# An antibody Fv against an Acidobacteriota S4 domain protein

Target, an RNA-binding S4 domain-containing protein from an Acidobacteriota bacterium: MRLDLYLKNTRLVKRRSSAKAAVLDGAVLVNGHPGKPGKEVRAGDLLLILEEDGAPVLIRVLREALRPVPKGKEGEFFAVEGGEK

Starting heavy-chain and light-chain variable domains: VH: EVQLQQFGAELVKPGASVKISCKASGYTFTSYVIDWVKQSHGKSLEWIGDILSDGTSTVYNQKFKGKATLTVDKSSSTAYMELRSLTSEDTAIYYCARRGLIDMDHWGQGTSVTVSS VL: DIVMTQSPSSLSVSAGEKVTMSCKSSQSVTIGRYGRRWLAWYQQKPGQPPKLLISGASTRYSGVPDRFTGSGSGTDFTLTISSVQAEDLAVYYCQNSATDTLTFGAGTKLELK

Co-folded model of the target and the binder:
Amino acid sequence: MRLDLYLKNTRLVKRRSSAKAAVLDGAVLVNGHPGKPGKEVRAGDLLLILEEDGAPVLIRVLREALRPVPKGKEGEFFAVEGGEK
Amino acid sequence: EVQLQQFGAELVKPGASVKISCKASGYTFTSYVIDWVKQSHGKSLEWIGDILSDGTSTVYNQKFKGKATLTVDKSSSTAYMELRSLTSEDTAIYYCARRGLIDMDHWGQGTSVTVSS
Amino acid sequence: DIVMTQSPSSLSVSAGEKVTMSCKSSQSVTIGRYGRRWLAWYQQKPGQPPKLLISGASTRYSGVPDRFTGSGSGTDFTLTISSVQAEDLAVYYCQNSATDTLTFGAGTKLELK
Repeated sequence: MRLDLYLKNTRLVKRRSSAKAAVLDGAVLVNGHPGKPGKEVRAGDLLLILEEDGAPVLIRVLREALRPVPKGKEGEFFAVEGGEK
Repeated sequence: EVQLQQFGAELVKPGASVKISCKASGYTFTSYVIDWVKQSHGKSLEWIGDILSDGTSTVYNQKFKGKATLTVDKSSSTAYMELRSLTSEDTAIYYCARRGLIDMDHWGQGTSVTVSS
Repeated sequence: DIVMTQSPSSLSVSAGEKVTMSCKSSQSVTIGRYGRRWLAWYQQKPGQPPKLLISGASTRYSGVPDRFTGSGSGTDFTLTISSVQAEDLAVYYCQNSATDTLTFGAGTKLELK
């Protein structure tokens, strides 16, 4: 599925920023490379989300999010992974 | 502590292949990308490609497609690079490096590959 | 591919002097409304692997002394060492990560006289 839609439906990008705008600003890496809005996202992919004012967040994609993810169900769609500092 | 262990030297004949290992320790191997970098005799660095450490995604520098093959063994936390059809132009030091957030934050000591006639 | 051009190719200075070296990219490595800079600096001492000094053009990696300063944007970047010390003898490389192919400059060799 599209990267920008995945980010929108999972709400991994801050509410003030659209998912497409965040990707175009270089705030999202897919498997270590800058993402594009139409980039295909698959289970197993690593997403690095670079927050404007916060710590980077590393995400493992678990499955597609074709609809907005219900609150409290995010763990079925992605896992927050810890990077060792 | 984060470590990437490489063995120091390989002497090989033209036309042969070599497989270089990079054993990772001190961190969660599958959460990182591993880069491979070539440094020819006293010269600049060339990025060969990278591999997601679960083995599911690779990206190659177009220059090295057909020359290099990147693989991982998750169970031993080891990344591999195979170089095929070796020529004197392949004589170099080959580094593996962990991609931290966006840049290569830990490097192996390098494997010196010498292709002799 | 983005070509990274470093200058000068070498410098010879006395300990305590300030040095400045240049890295220029063939395309902008600064993107987005916040000006993300996809530029890294590495230090390689003789007989050692490269070591990350600077990420994002200006952010020092953990443990890097504050005498190392990265700056610049767009296509023009600078690494400055405010007071060179003996342990700074190395080759310094800049690296682009703005595109799918990562590219390095040819390096600037710092020698102490």

The site on the target centred on a stretch from Asp25 to Pro34 and on strands bearing Leu46, Leu48 and Arg60, and it extended to Glu81 and Glu84 near the C-terminus. Residues are numbered sequentially along each chain, without an antibody numbering scheme.

All structures and binding outcomes here were predicted by computer, and none was measured. Each trial edited the template, meaning the best design up to that point.

## 1. Light-chain Arg36Thr

Judged against the template, Arg36Thr in CDR-L1 conferred diminished predicted binding. The arginine had lain against target Gly26, Ala27 and Leu50 and hydrogen-bonded to the Leu50 backbone. Threonine only grazed Gly26 and Leu50, and light-chain Arg33 lost its backbone hydrogen bond to target Asp25. The short side chain probably could not span this surface.

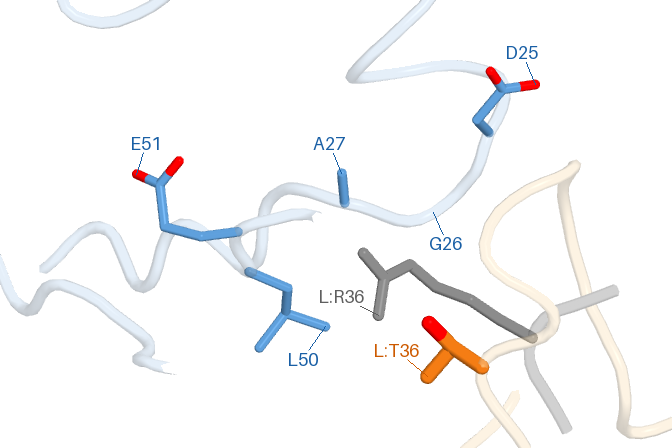
Light-chain Arg36Thr beside target Asp25, Gly26, Ala27 and Leu50, with the old side chain gray, the new one orange and the target blue. Here and below, any dashes link polar atoms that lie close in one sampled model; the description keeps to bonds found in a majority of the models.

## 2. Heavy-chain Thr28Asn

The Thr28Asn variant, edited in CDR-H1, was predicted to bind about as strongly as the template. Threonine had made no lasting contact, and asparagine merely brushed target Glu81. Target Glu84 gained a salt bridge with heavy-chain Arg98 but also came near the like-charged heavy-chain Asp105, effects that may have cancelled. The edit was not kept.

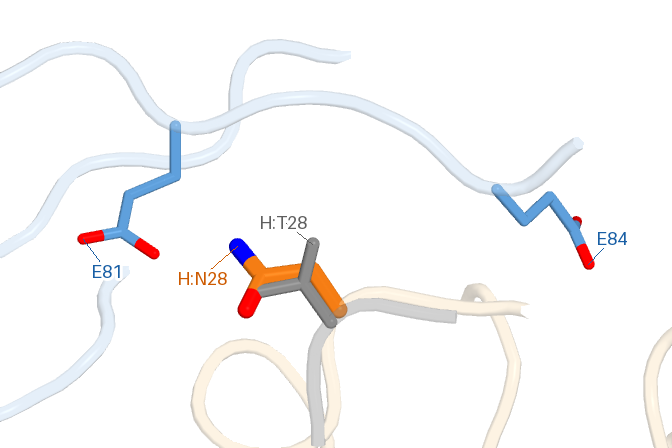
Heavy-chain Thr28Asn with target Glu81 and Glu84.

## 3. Heavy-chain Leu52Arg

Leu52Arg within CDR-H2 disfavored binding in the model. Leucine had made a hydrophobic contact with target Leu46, whereas the arginine could not be placed reliably. A long, charged side chain plausibly suited this nonpolar spot poorly, especially with target Arg60 nearby.

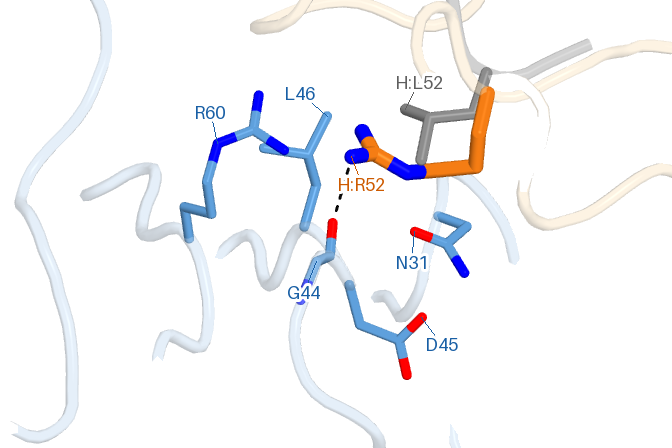
Heavy-chain Leu52Arg with target Asp45, Leu46 and Arg60.

## 4. Light-chain Arg36His

With Arg36His, predicted affinity was lowered relative to the template. Histidine still rested on target Leu50 but lacked arginine's backbone hydrogen bond and its packing against Gly26 and Ala27. Together with the threonine result, this suggested that the position needed arginine's reach and hydrogen-bonding tip.

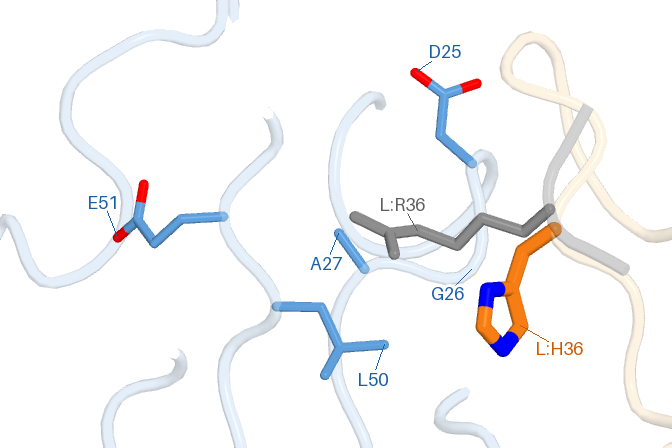
Light-chain Arg36His with target Gly26, Ala27 and Leu50.

## 5. Heavy-chain Arg99Ile

Arg99Ile in CDR-H3 seemed to diminish predicted affinity sharply. Arginine had hydrogen-bonded to the backbone of target Gly32, a bond that isoleucine's hydrocarbon side chain cannot make. The modelled position of the isoleucine was uncertain, so the lost bond was only a likely contributor.

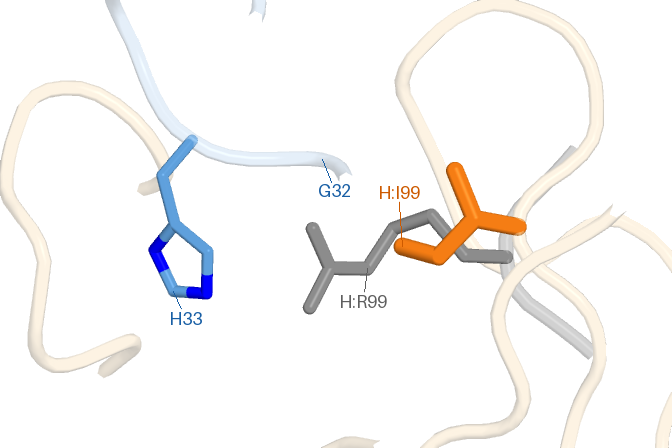
Heavy-chain Arg99Ile with target Gly32 and His33.

## 6. Heavy-chain Val33Ser

Against the template, Val33Ser in CDR-H1 conferred weaker computed binding. Valine had sat against target Asn31, and the model gave no dependable placement for serine. Although Asn31 is polar, it apparently benefited more from valine's bulk than from a small hydroxyl group.

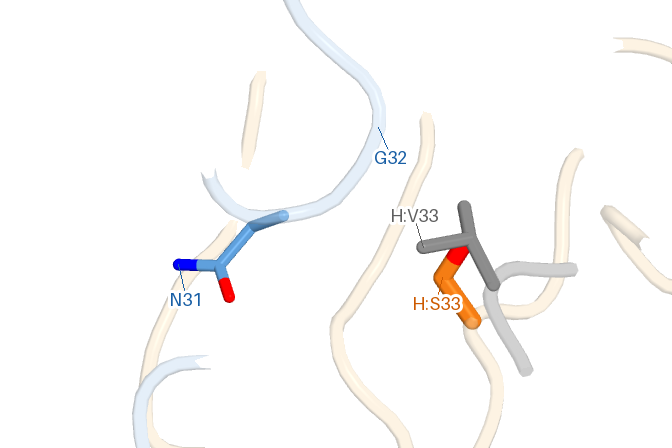
Heavy-chain Val33Ser with target Asn31 and Gly32.

## 7. Heavy-chain Asp54Asn

The Asp54Asn variant, edited in CDR-H2, was predicted to bind more strongly than the template. Aspartate's salt bridge with target Arg60 gave way to a hydrogen bond from asparagine to the target Gly44 backbone. Elsewhere, light-chain Asp100 lost its backbone hydrogen bond to target His33.

Unlike a carboxylate, an amide can donate a hydrogen bond, and it may also be easier to accommodate near the acidic target Asp45. These advantages apparently outweighed the salt bridge. This variant became the template.

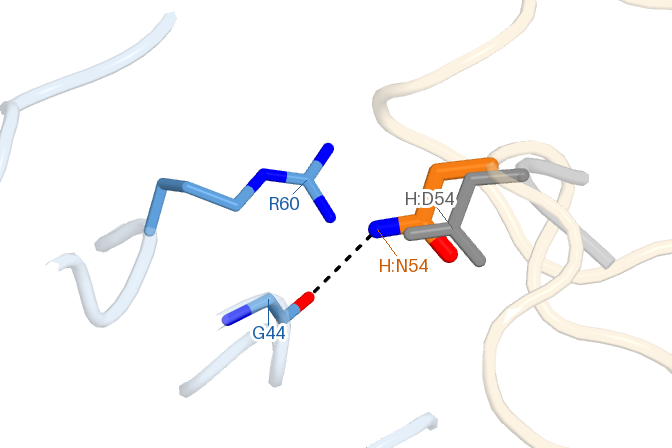
Heavy-chain Asp54Asn with target Gly44 and Arg60.

## 8. Heavy-chain Arg99His

Arg99His within CDR-H3 disfavored predicted binding. Histidine leaned on target Gly32 without reproducing arginine's hydrogen bond to its backbone, and the return of the bond between light-chain Asp100 and target His33 did not compensate. Since isoleucine had also fared worse, a long hydrogen-bond donor appeared to matter here.

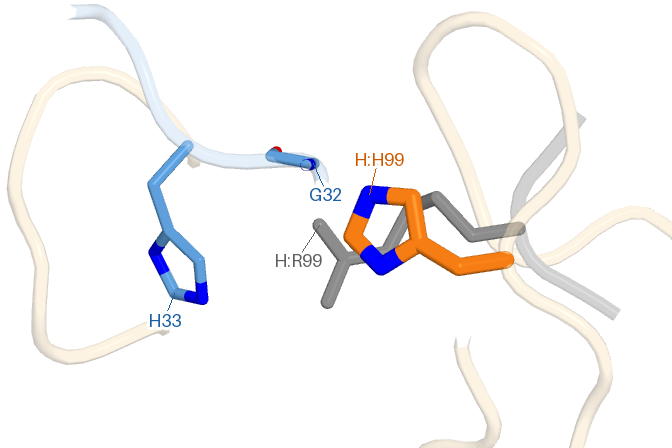
Heavy-chain Arg99His with target Gly32 and His33.

## 9. Heavy-chain Ser31Arg

With Ser31Arg in CDR-H1, predicted affinity was neither clearly raised nor lowered. Serine had hydrogen-bonded to target Glu81. Arginine lay along Glu81, formed salt bridges with it and Glu84, and hydrogen-bonded to the Gly82 backbone, while light-chain Asp100 regained its bond to target His33.

The added contacts did not account for the flat result, though charge pairs at an exposed chain end may gain little over contact with water. The template kept serine.

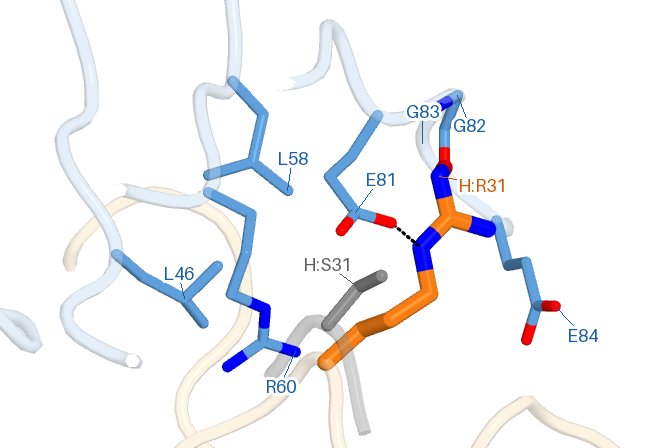
Heavy-chain Ser31Arg with target Glu81, Gly82 and Glu84.

## 10. Heavy-chain Thr56Val

Thr56Val in CDR-H2 seemed to enhance affinity in the model. Threonine had scarcely reached target Gly44, whereas valine settled against it. Heavy-chain Ser57 also came to rest on target Asn31, although light-chain Arg36 lost its packing against target Gly26.

Valine has threonine's shape with a methyl in place of the hydroxyl, which probably made it a better cover for the bare glycine surface. The edit joined Asp54Asn in the template.

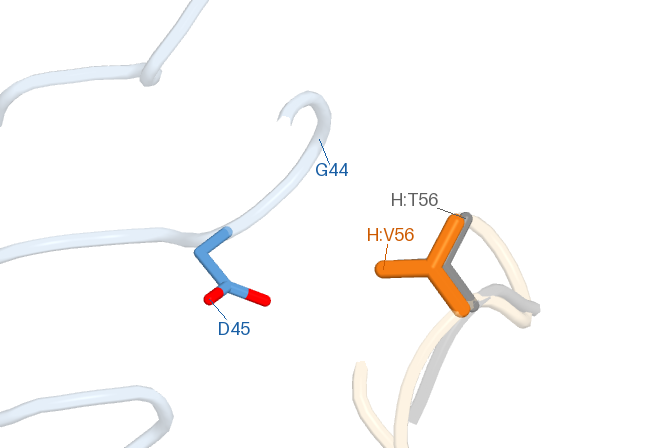
Heavy-chain Thr56Val with target Gly44 and Asp45.

## 11. Heavy-chain Ser31Arg

Judged against the updated template, Ser31Arg conferred no appreciable change in predicted binding. Serine's hydrogen bond to target Glu81 was again replaced by salt bridges with Glu81 and Glu84 and a bond to the Gly82 backbone, now with packing on both Glu81 and Gly82. Heavy-chain Tyr32 also met target Glu84, and light-chain Arg36 returned to target Gly26. In both backgrounds, then, extra contact with the acidic tail brought no evident benefit, and serine stayed.

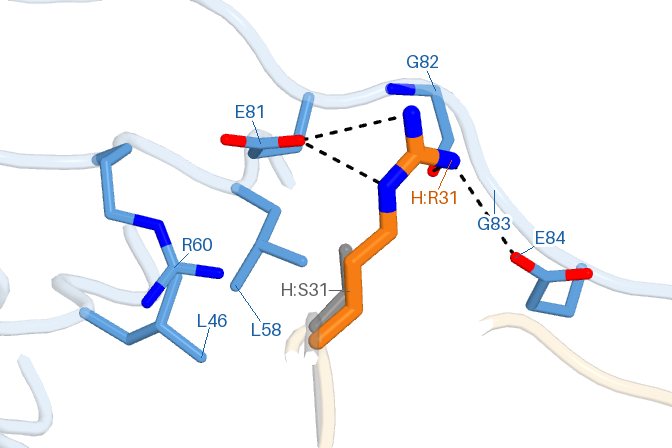
Heavy-chain Ser31Arg with target Glu81, Gly82 and Glu84.

## 12. Light-chain Trp38Phe

The Trp38Phe variant, edited in CDR-L1, was expected to bind more strongly than the template. Tryptophan had covered target Gly26, Leu29 and Leu50. Phenylalanine kept Gly26 and Leu29 but exchanged Leu50 for Pro34, and light-chain Ile31 gained packing against Gly26 and Pro34. The smaller ring may have let the loop fit this nonpolar patch more closely. The edit was carried forward.

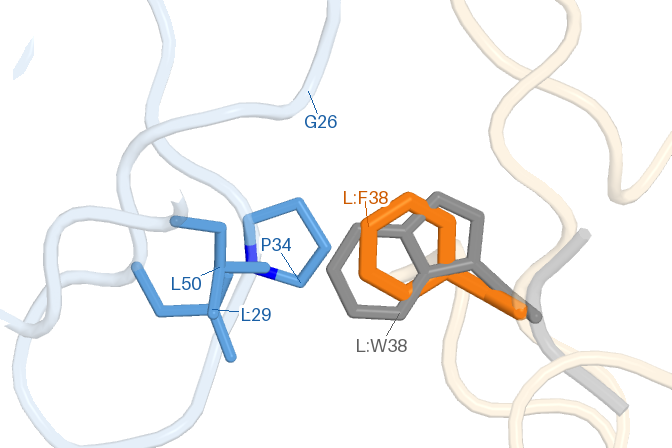
Light-chain Trp38Phe with target Gly26, Leu29, Pro34 and Leu50.

## 13. Light-chain Gly32Val

Gly32Val within CDR-L1 disfavored computed binding. Glycine had only skimmed target Leu24 and Asp25, while valine pressed against Asp25 and Gly26. However, light-chain Ile31 and Phe38 both lost contact with Gly26, and light-chain Arg33 lost its backbone hydrogen bond to Asp25. The new side chain appeared to gain contact at its neighbours' expense.

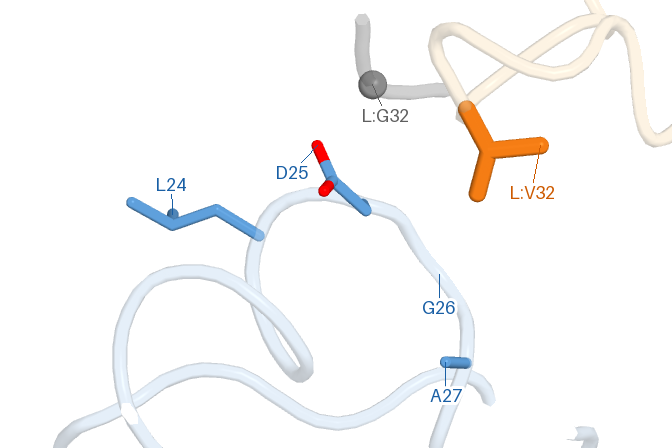
Light-chain Gly32Val with target Leu24, Asp25 and Gly26.

## 14. Heavy-chain Val56Ile

With Val56Ile, predicted affinity stayed roughly level with the template's. Isoleucine covered target Gly44 as valine had. Heavy-chain Ile102 gained contact with target Leu50, while heavy-chain Ser57 lost its packing on target Asn31. Either branched nonpolar residue seemed adequate, and valine was retained.

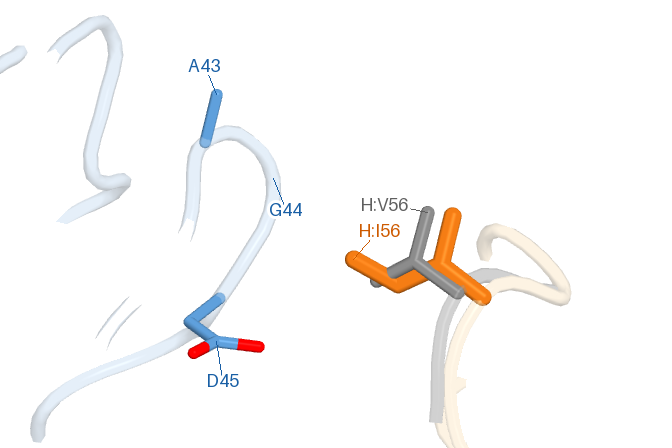
Heavy-chain Val56Ile with target Ala43, Gly44 and Asp45.

## 15. Light-chain Gly32Ala

Gly32Ala seemed to diminish predicted affinity. Alanine sat against target Asp25, which glycine had hardly touched. As with valine, light-chain Arg33 lost its backbone hydrogen bond to Asp25, and here light-chain Arg36 also lost its bond to the target Gly26 backbone. That even a methyl group was unfavorable suggested the loop needed glycine's small size or backbone freedom.

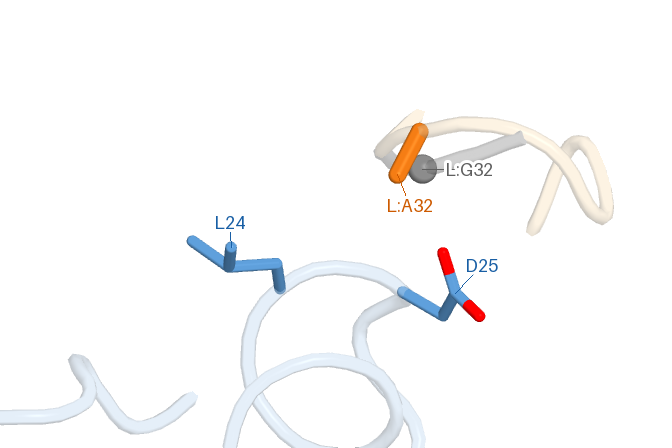
Light-chain Gly32Ala with target Leu24 and Asp25.

## The final design

The best design combined heavy-chain Asp54Asn/Thr56Val with light-chain Trp38Phe. It was predicted to bind far better than the starting design, and its interface was modelled with confidence.

Final sequences: VH: EVQLQQFGAELVKPGASVKISCKASGYTFTSYVIDWVKQSHGKSLEWIGDILSNGVSTVYNQKFKGKATLTVDKSSSTAYMELRSLTSEDTAIYYCARRGLIDMDHWGQGTSVTVSS VL: DIVMTQSPSSLSVSAGEKVTMSCKSSQSVTIGRYGRRFLAWYQQKPGQPPKLLISGASTRYSGVPDRFTGSGSGTDFTLTISSVQAEDLAVYYCQNSATDTLTFGAGTKLELK

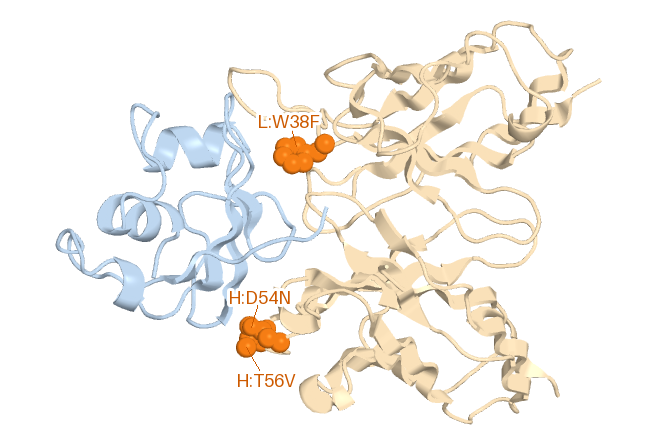
The whole final complex, with the target pale blue, the binder pale orange and the side chains that differ from the start as orange spheres.

## What the predictions favor

On the heavy chain, the predictions favored long, hydrogen-bonding Arg99 at the target Gly32 backbone, with nonpolar Val33 against target Asn31 and Leu52 against target Leu46. Near target Gly44, they preferred a neutral amide at position 54 and valine or isoleucine at 56. Heavy-chain Trp47, Asp50 and Val59 met target His33, and heavy-chain Leu101 covered target Leu48 and Pro56, but these positions were never varied.

On the light chain, they favored phenylalanine over tryptophan at 38 for the target's Gly26, Leu29 and Pro34 patch, and the reach of Arg36 across target Gly26 and Leu50. Glycine at light-chain 32 appeared to let the adjacent Arg33 keep its backbone bond to target Asp25.

The predictions argued against shortening light-chain Arg36 or heavy-chain Arg99, adding a side chain at light-chain 32, or putting arginine at heavy-chain 52 or serine at heavy-chain 33. Further salt bridges to the target's acidic tail offered no clear predicted gain, while close packing and hydrogen bonds to the target backbone generally counted for more.